# A nanobody against a Methanosarcinales thioredoxin-like fold protein

The target was a thioredoxin-like fold domain-containing protein from Methanosarcinales, possibly a single domain of it.

Target sequence: MKHEIEIFTSGCYLCREAVEIVEKAKCSECTLTEYNLAEKCESEICLAKAKKYGIKAMPTIVVDGRIAIEGKPTVEKVKKVLGM

Starting nanobody, numbered sequentially rather than by an antibody scheme: QVQLVESGGGLVQAGGSLRLSCAASGRIFRFLAMGWFRQAQGKEREFVATIFLIVDETYYTNSVKGRFTISRDDATNTVYLQMNSLKPEDTAIYYCAATYYSSSLLYDLAEEYQYWGQGTQVTVSS

Predicted starting complex, target first:
């Protein structure tokens, strides 16, 4: 199953752990994009997406355009939201 | 190295207004939320207001709704609390708080905030 996974981070250590967990747990066909809101994105796309999704927690994992996990995930939770 | 510095406290008569400021320095990246708590003598610290800086959403404790307004200026890394129609029961030390992280929407819990200022005294006389 192919999913588009977006992860919103603030550069904190818990955010870095979240990226590693999602990388470990995701499907091989899935894509993962990190939007680090601590760093200026060249096109301002990171902030625009965060506002569009209504991000109020860091880290936040968005799957196929919908908030799926707020806060640091577990491998089990990531697999569950991806239908694995 | 993050430091939060409150200012704008003081003595004011009931019905008056004050504007508190909280300037943040030393931050490396954007805060998720900044807010205000207060502690009256002999009482527990209580939530006053918070702003989620990405979505620009604000939340207030019931006793201050309609009287207090939280706002921000990202250019100066500063959050404000405009306090109108002040009452003697608003007398307290007001603390600024900020966090990069929250795994919940429990914005009214002090333990959700990583950084704290030293506080500024607000005294409302009758």
């Amino acid at each position: 199953m192919k999913h588009e996974i977006e992860i919103f981070t603030s550069g904190c250590y818990l955010c870095r752990e979240a990226v590693e967990i999602v990388e470990k747990a995701k499907c091989s066909e899935c894509t993962l994009t990190e939007y680090n809101l601590a760093e200026k994105c060249e096109s301002e796309i990171c902030l625009a997406k965060a506002k569009k999704y209504g991000i109020k927690a860091m880290p936040t994992i968005v799957v196929d355009g919908r908030i799926a996990i707020e806060g640091k995930p577990t491998v089990e939770k990531v697999k569950k939201v991806l239908g694995m | 190295q993050v430091q939060l510095v409150e200012s704008g406290g003081g003595l004011v008569q009931a019905g008056g207004s004050l504007r508190l400021s909280c300037a943040a320095s030393g931050r490396i990246f954007r805060f998720l939320a900044m807010g205000w708590f207060r502690q009256a003598q002999g009482k527990e610290r209580e939530f006053v207001a918070t702003i989620f800086l990405i979505v620009d959403e604000t939340y207030y404790t019931n006793s201050v709704k309609g009287r207090f307004t939280i706002s921000r200026d990202d250019a100066t890394n500063t959050v404000y609390l405009q306090m109108n129609s002040l009452k003697p029961e608003d007398t307290a030390i007001y603390y600024c708080a900020a966090t990069y992280y929250s795994s919940s929407l429990l914005y009214d819990l002090a333990e959700e905030y990583q950084y704290w200022g030293q506080g500024t005294q607000v005294t409302v006389s009758s």

All the structures and effects on binding that follow were computed, and none was measured.

## The three CDRs, from the target's A38 to M58

Let's begin in CDR1. Trial 1 was F29Y, at a phenylalanine that rested against the target's A38. The variant was predicted to bind more tightly and became the working design. The tyrosine lay along the target's L37, A38, E39, K40 and L47, and its backbone hydrogen-bonded to that of A38. The binder's R30 also gained a backbone bond with target L37. Neither bond needs the new hydroxyl, so the benefit may have come from how the whole loop settled.

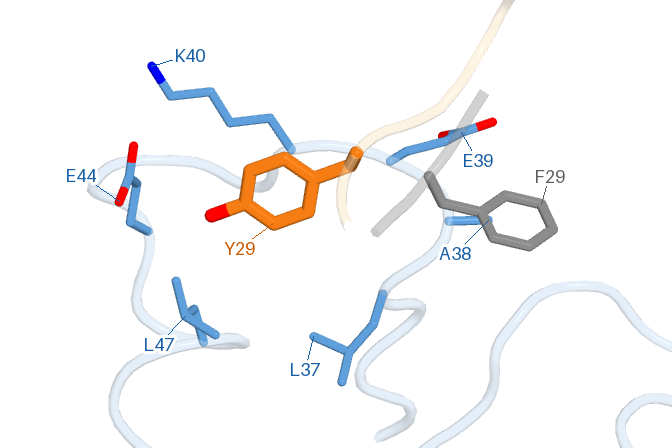
F29Y near target L37 to K40, E44 and L47, with the old binder laid onto the new pose, the old side chain gray, the new one orange and target residues blue. Here and below, any dashes link polar atoms that lie close in one sampled model; the text goes by what most predictions agree on, which may be fewer bonds.

Trial 2 took us to CDR3 with Y101S/S104K. Y101 had packed on the target's L14 and M58, while S104 had no steady partner. Predicted binding was essentially unchanged, and the pair was dropped. The serine sat against target C12 and M58, and the lysine only grazed E70. Perhaps the ring was dispensable, or perhaps the two effects cancelled.

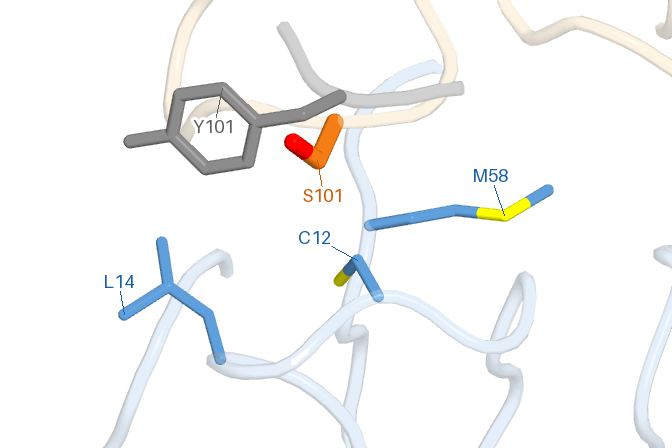
Y101S beside target C12, L14 and M58.

In trial 3, I54D replaced a CDR2 isoleucine nestled among the target's L37, A50, K51 and I55. This was expected to reduce affinity sharply, and the variant could not be placed on the target with confidence. With no reliable contacts to inspect, we can only infer that this largely nonpolar patch was a costly place to strip water from a carboxylate, even with a lysine nearby.

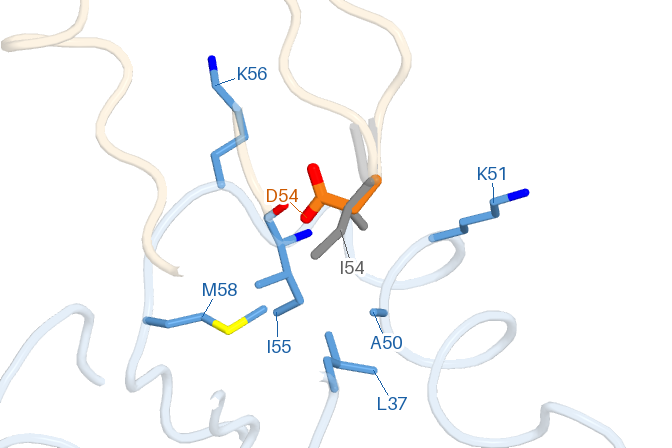
I54D laid onto the earlier design's pose, among target L37, A50, K51, I55, K56 and M58.

Trial 4 was Y100N/S102N, in CDR3. Y100 had touched the target's S10 and A38, with a backbone hydrogen bond to S10, and S102 had brushed A57 and M58. The predicted effect was positive, and both substitutions joined the working design. Yet N100 only skimmed target S10, C12 and M58, and N102 was as lightly engaged as the serine. These contacts did not explain the gain, and neither substitution could be credited alone.

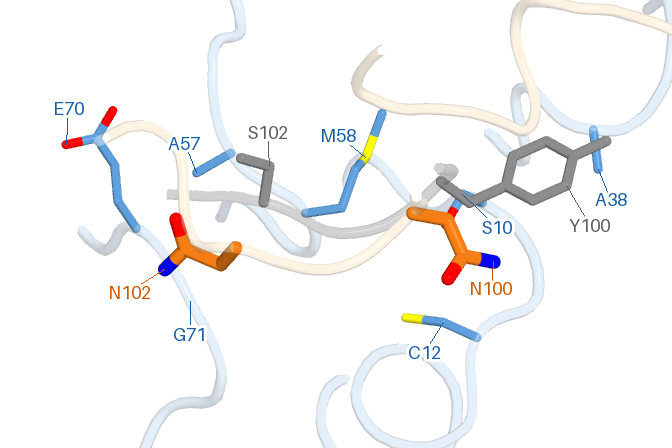
Y100N/S102N with target S10, C12, A38, A57, M58, E70 and G71.

## Around the target's K56 and L37

What about charge? Trial 5, E57M, changed a CDR2 glutamate that lay against the target's K56 and formed a salt bridge with it. The substitution was predicted to weaken binding and was not kept. Methionine found no lasting contact. It has similar reach but no charge, so the lost ion pair was the likely cost.

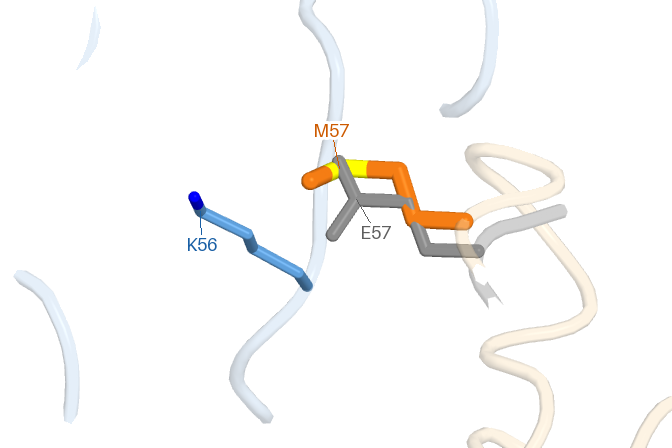
E57M beside target K56.

Trial 6 combined Y29L/N102S. In the working design as then modelled, Y29 only lightly touched the target's L37 and A38, and N102 did the same at A57 and M58. The pair was expected to hurt, so it was set aside. L29 packed on target A38 and made a backbone hydrogen bond with it, and S102 made one with M58. Added hydrogen bonds, then, did not guarantee a better prediction.

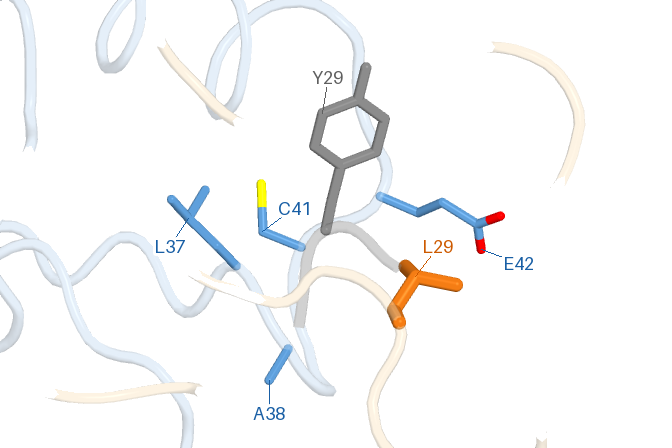
Y29L near target L37, A38, C41 and E42, with the old binder laid onto the new pose.

Trial 7 made Y29L alone, replacing that same tyrosine at the edge of target L37 and A38. This variant was predicted to bind more weakly, and the tyrosine stayed. Leucine again packed on A38 and bonded to its backbone, while the binder's N102 gained a hydrogen bond to the backbone of target K56. So Y29L could account for the previous loss by itself. The contacts did not show why, though a flat ring may support this loop better than a branched chain.

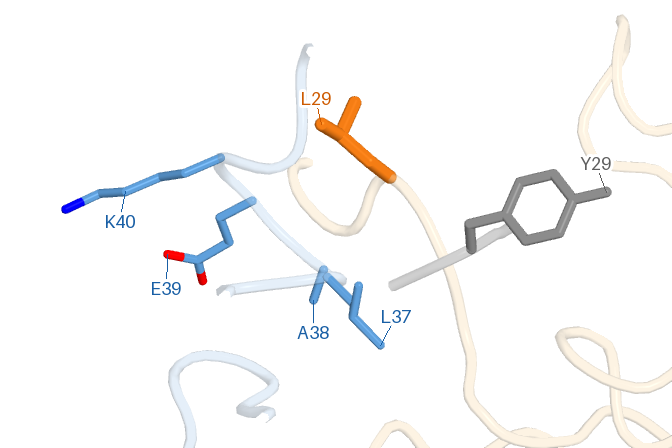
Y29L near target L37, A38, E39 and K40, with the old binder laid onto the new pose.

Trial 8 swapped one isomer for another in CDR1: L32I, where leucine lay over the target's K56, A57 and M58. It was expected to enhance affinity and was carried forward. Isoleucine kept those partners and reached target I55 as well. Size and hydrophobicity were essentially the same, so branching closer to the backbone probably gave a snugger fit.

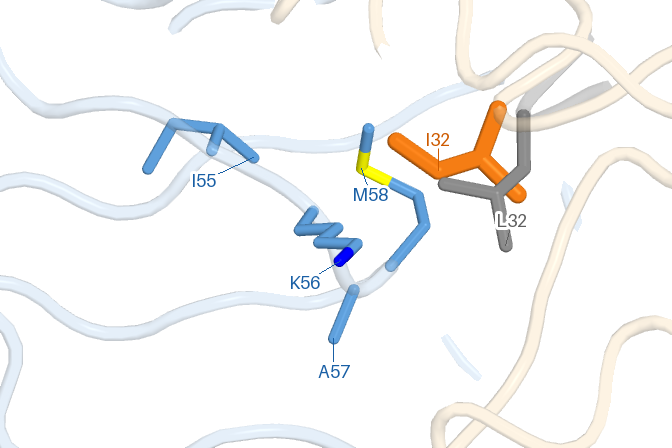
L32I against target I55, K56, A57 and M58.

In trial 9 the substitutions were R30G/L105I. R30 in CDR1 had leaned on the target's A38, and L105 in CDR3 on K56. The predicted effect was strongly negative, and both were discarded. I105 still met K56, but G30 made only glancing contact with target S10, L37 and A38. The binder's R27 lost its bonds to target L37 and E44, and Y29 came off K51. Glycine may have loosened CDR1, although the pair did not isolate it.

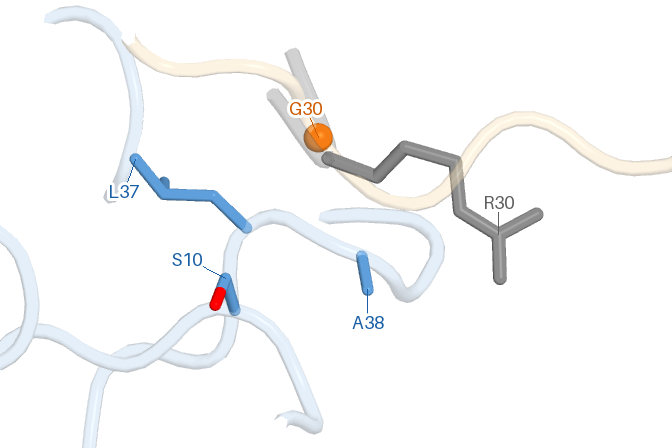
R30G with target S10, L37 and A38.

## CDR1 along the target's loops and helix

By trial 10, Y29S, the tyrosine was modelled against L47 and K51 on a target helix. The substitution was predicted to weaken binding greatly and was left behind. Serine scarcely reached target L37, and the binder's R27 lost its hold on A38, E39 and E44. A hydroxyl without the ring apparently could neither cover the helix nor brace its neighbour.

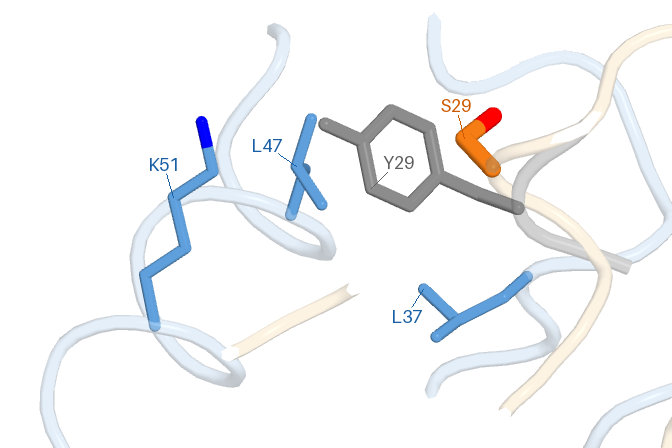
Y29S with target L37, L47 and K51.

That neighbour was the subject of trial 11, R27W. The arginine had packed on the target's A38, E39 and K40, hydrogen-bonded to the L37 backbone and formed a salt bridge with E44. Tryptophan was predicted to strengthen binding, and it entered the working design. It spread across target L37, E39, K40, C46 and L47. The binder's R30 gained a backbone bond with L37, while I54 lost touch with that residue. Burying nonpolar surface under a broad ring was probably worth more than an exposed ion pair.

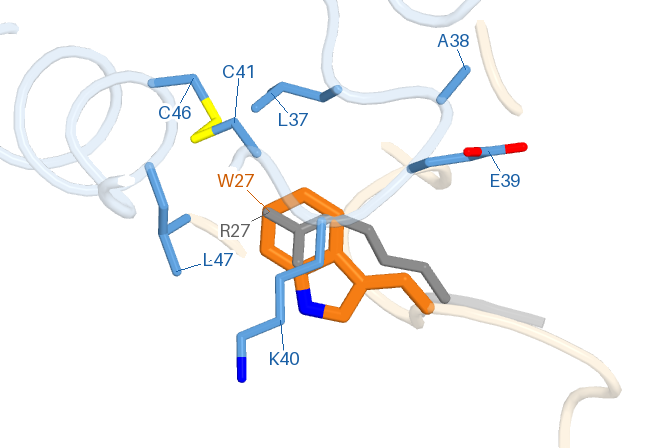
R27W among target L37 to C41, C46 and L47.

Trial 12 was W27R/N102S. W27 covered the patch we just saw, and N102 by now packed on the target's A57 and hydrogen-bonded to the backbone of K56 and M58. The variant was predicted to bind far more weakly and was not adopted. Arginine recovered its former contacts, including the salt bridge, but serine hardly touched target K56 and A57. The binder's F52 and Y59 lost K56, and R30 lost its bond to L37. Both sites probably contributed, in unknown shares.

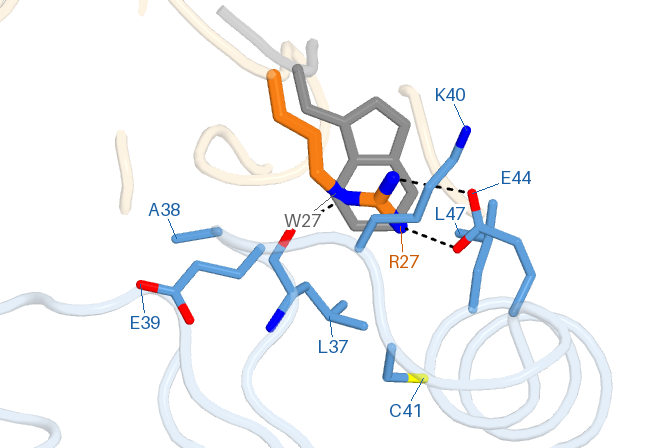
W27R with target L37 to C41, E44 and L47.

Trial 13 introduced R30W, where arginine packed on the target's A38 and made a backbone hydrogen bond with L37. This was expected to hurt badly, so R30 remained. The new ring settled on target L37 and L47, while the binder's W27 lost L37, E39 and C46. The two tryptophans seem to have competed for one surface.

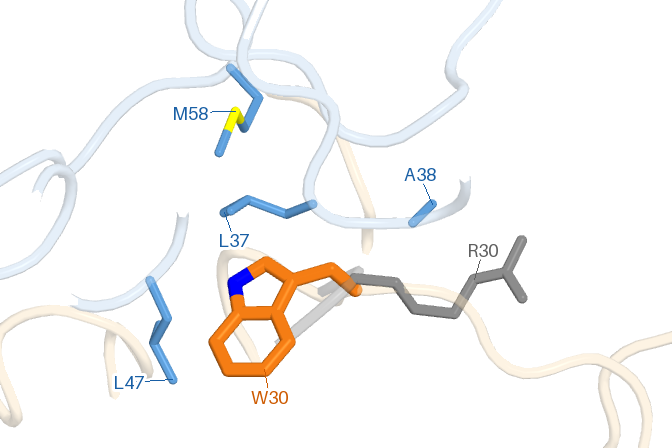
R30W with target L37, A38, L47 and M58.

Trial 14, W27D, replaced the ring that spanned the target's L37, E39, K40, C46 and L47. A large drop in affinity was predicted, and the working design stood. Aspartate made no stable contact, and the binder's Y29 slipped off target L47 and K51. A short acid could not cover this patch, and the target's nearby glutamates may have repelled it.

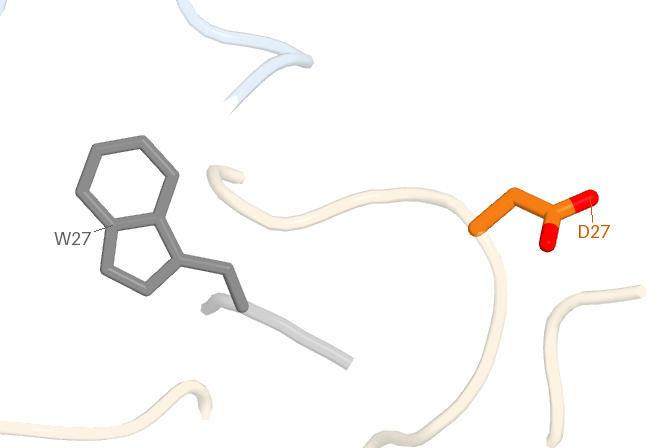
W27D with the old binder laid onto the new pose and no target residue near enough to draw.

In trial 15, I32W enlarged the side chain that lay along the target's I55 to M58. The predicted effect was strongly negative, and no trustworthy arrangement of the complex emerged. Isoleucine was retained. A site that distinguished leucine from isoleucine probably had no room for an indole.

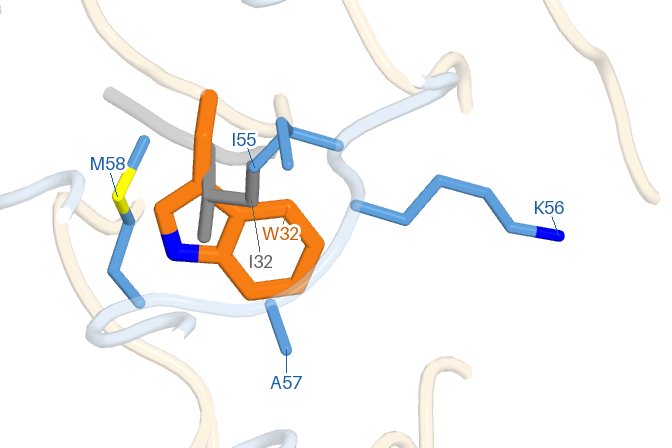
I32W with target I55, K56, A57 and M58.

## Contacts at the target's S10, L47 and K56

Trial 16 returned to CDR3 with N100T/S103R. N100 packed on the target's C12 and had a backbone hydrogen bond to S10, while S103 skimmed E70 and G71. The pair was expected to reduce affinity greatly and was dropped. Threonine kept the S10 bond but lost C12, and arginine only brushed target L14 and G71, with no salt bridge to E70. The binder's W27 also lost L37, E39 and K40. Either substitution might have shifted the binder on the target.

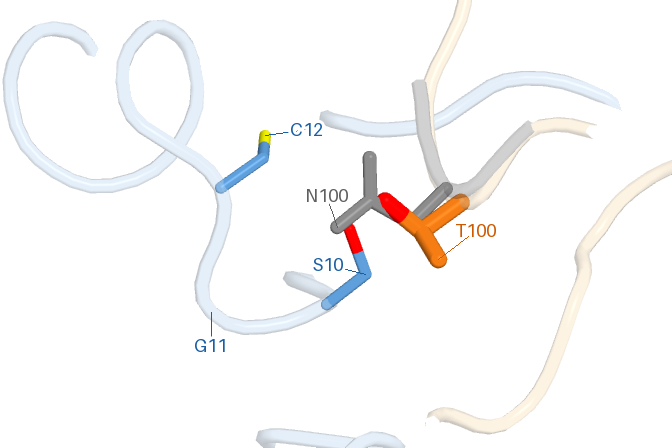
N100T beside target S10, G11 and C12.

Trial 17, Y29F, removed the hydroxyl from the ring resting on the target's L47 and K51. Predicted binding stayed about the same, and the working design kept tyrosine. Phenylalanine packed on the same residues, so the ring appeared to be what mattered here. The advantage tyrosine showed in trial 1 evidently depended on its surroundings.

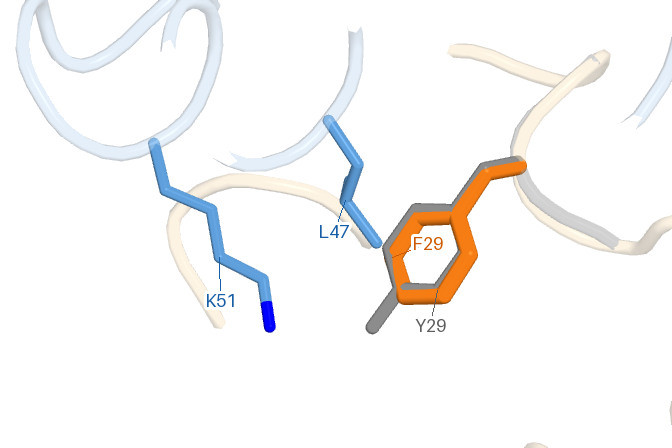
Y29F against target L47 and K51.

Trial 18 made Y29N at that same contact with target L47 and K51. The variant was predicted to bind much more weakly and was not taken up. Asparagine made only slight contact with target L37 and L47, and the binder's W27 lost L37, C46 and L47. As with serine, a small polar residue at 29 seemed to leave position 27 unsupported.

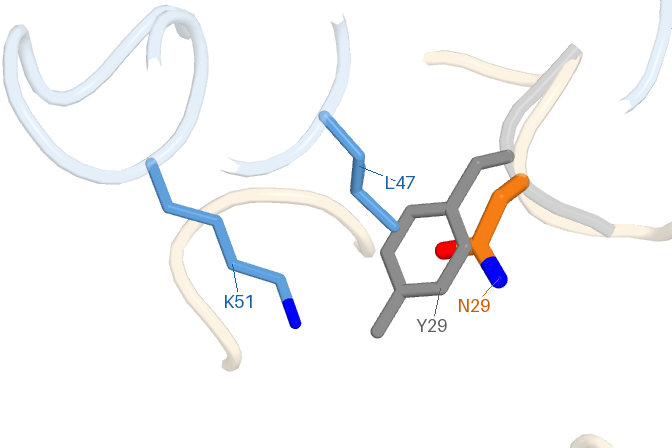
Y29N with target L47 and K51.

Trial 19 was F52V, at a CDR2 ring that packed on the target's K56. It was predicted to weaken binding severely, and phenylalanine stayed. Valine had no consistent target contact, and the binder's W27 shifted from target L37, E39 and K40 toward G11 and A38. Valine was probably too short to cradle the lysine, with consequences that reached across to CDR1.

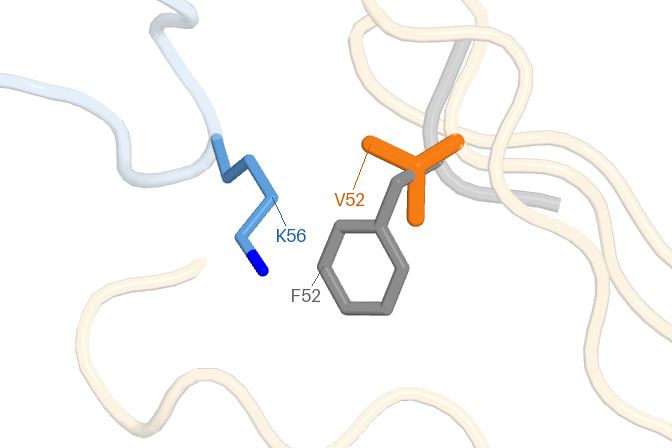
F52V beside target K56.

## The interface as a whole

The best design was the one from trial 11, carrying R27W/F29Y/L32I/Y100N/S102N. It was predicted to bind far more tightly than the starting nanobody, and its interface was modelled with confidence.

Final sequence: QVQLVESGGGLVQAGGSLRLSCAASGWIYRFIAMGWFRQAQGKEREFVATIFLIVDETYYTNSVKGRFTISRDDATNTVYLQMNSLKPEDTAIYYCAATNYNSSLLYDLAEEYQYWGQGTQVTVSS

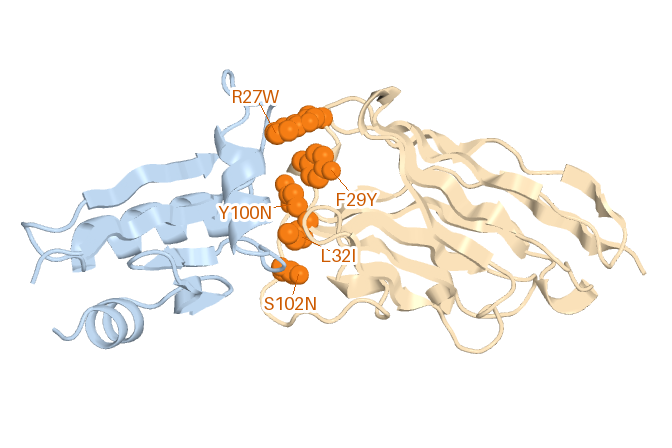
The final complex, with the target pale blue, the binder pale orange and side chains that differ from the start as orange spheres.

So what did this target want? Across its L37, C46, L47 and K51, the predictions favored aromatic rings from the binder: tryptophan at 27 and tyrosine or phenylalanine at 29. They favored keeping arginine at 30, beside target L37 and A38. Along target A50 to M58, they favored compact hydrophobic side chains, with isoleucine at binder positions 32 and 54.

The target's K56 was a hub, where the predictions favored a ring at binder position 52 and an acid at 57, with V55, Y59 and L105 completing the surround. In CDR3 they favored asparagines at 100 and 102, as a pair, facing target S10 and C12 and the K56 to M58 backbone.

They disfavored aspartate at binder positions 27 and 54, small or non-aromatic residues at 29, valine at 52, methionine at 57 and tryptophan at 30 or 32. Bulk was expected to help where it had surface to cover without crowding a neighbour.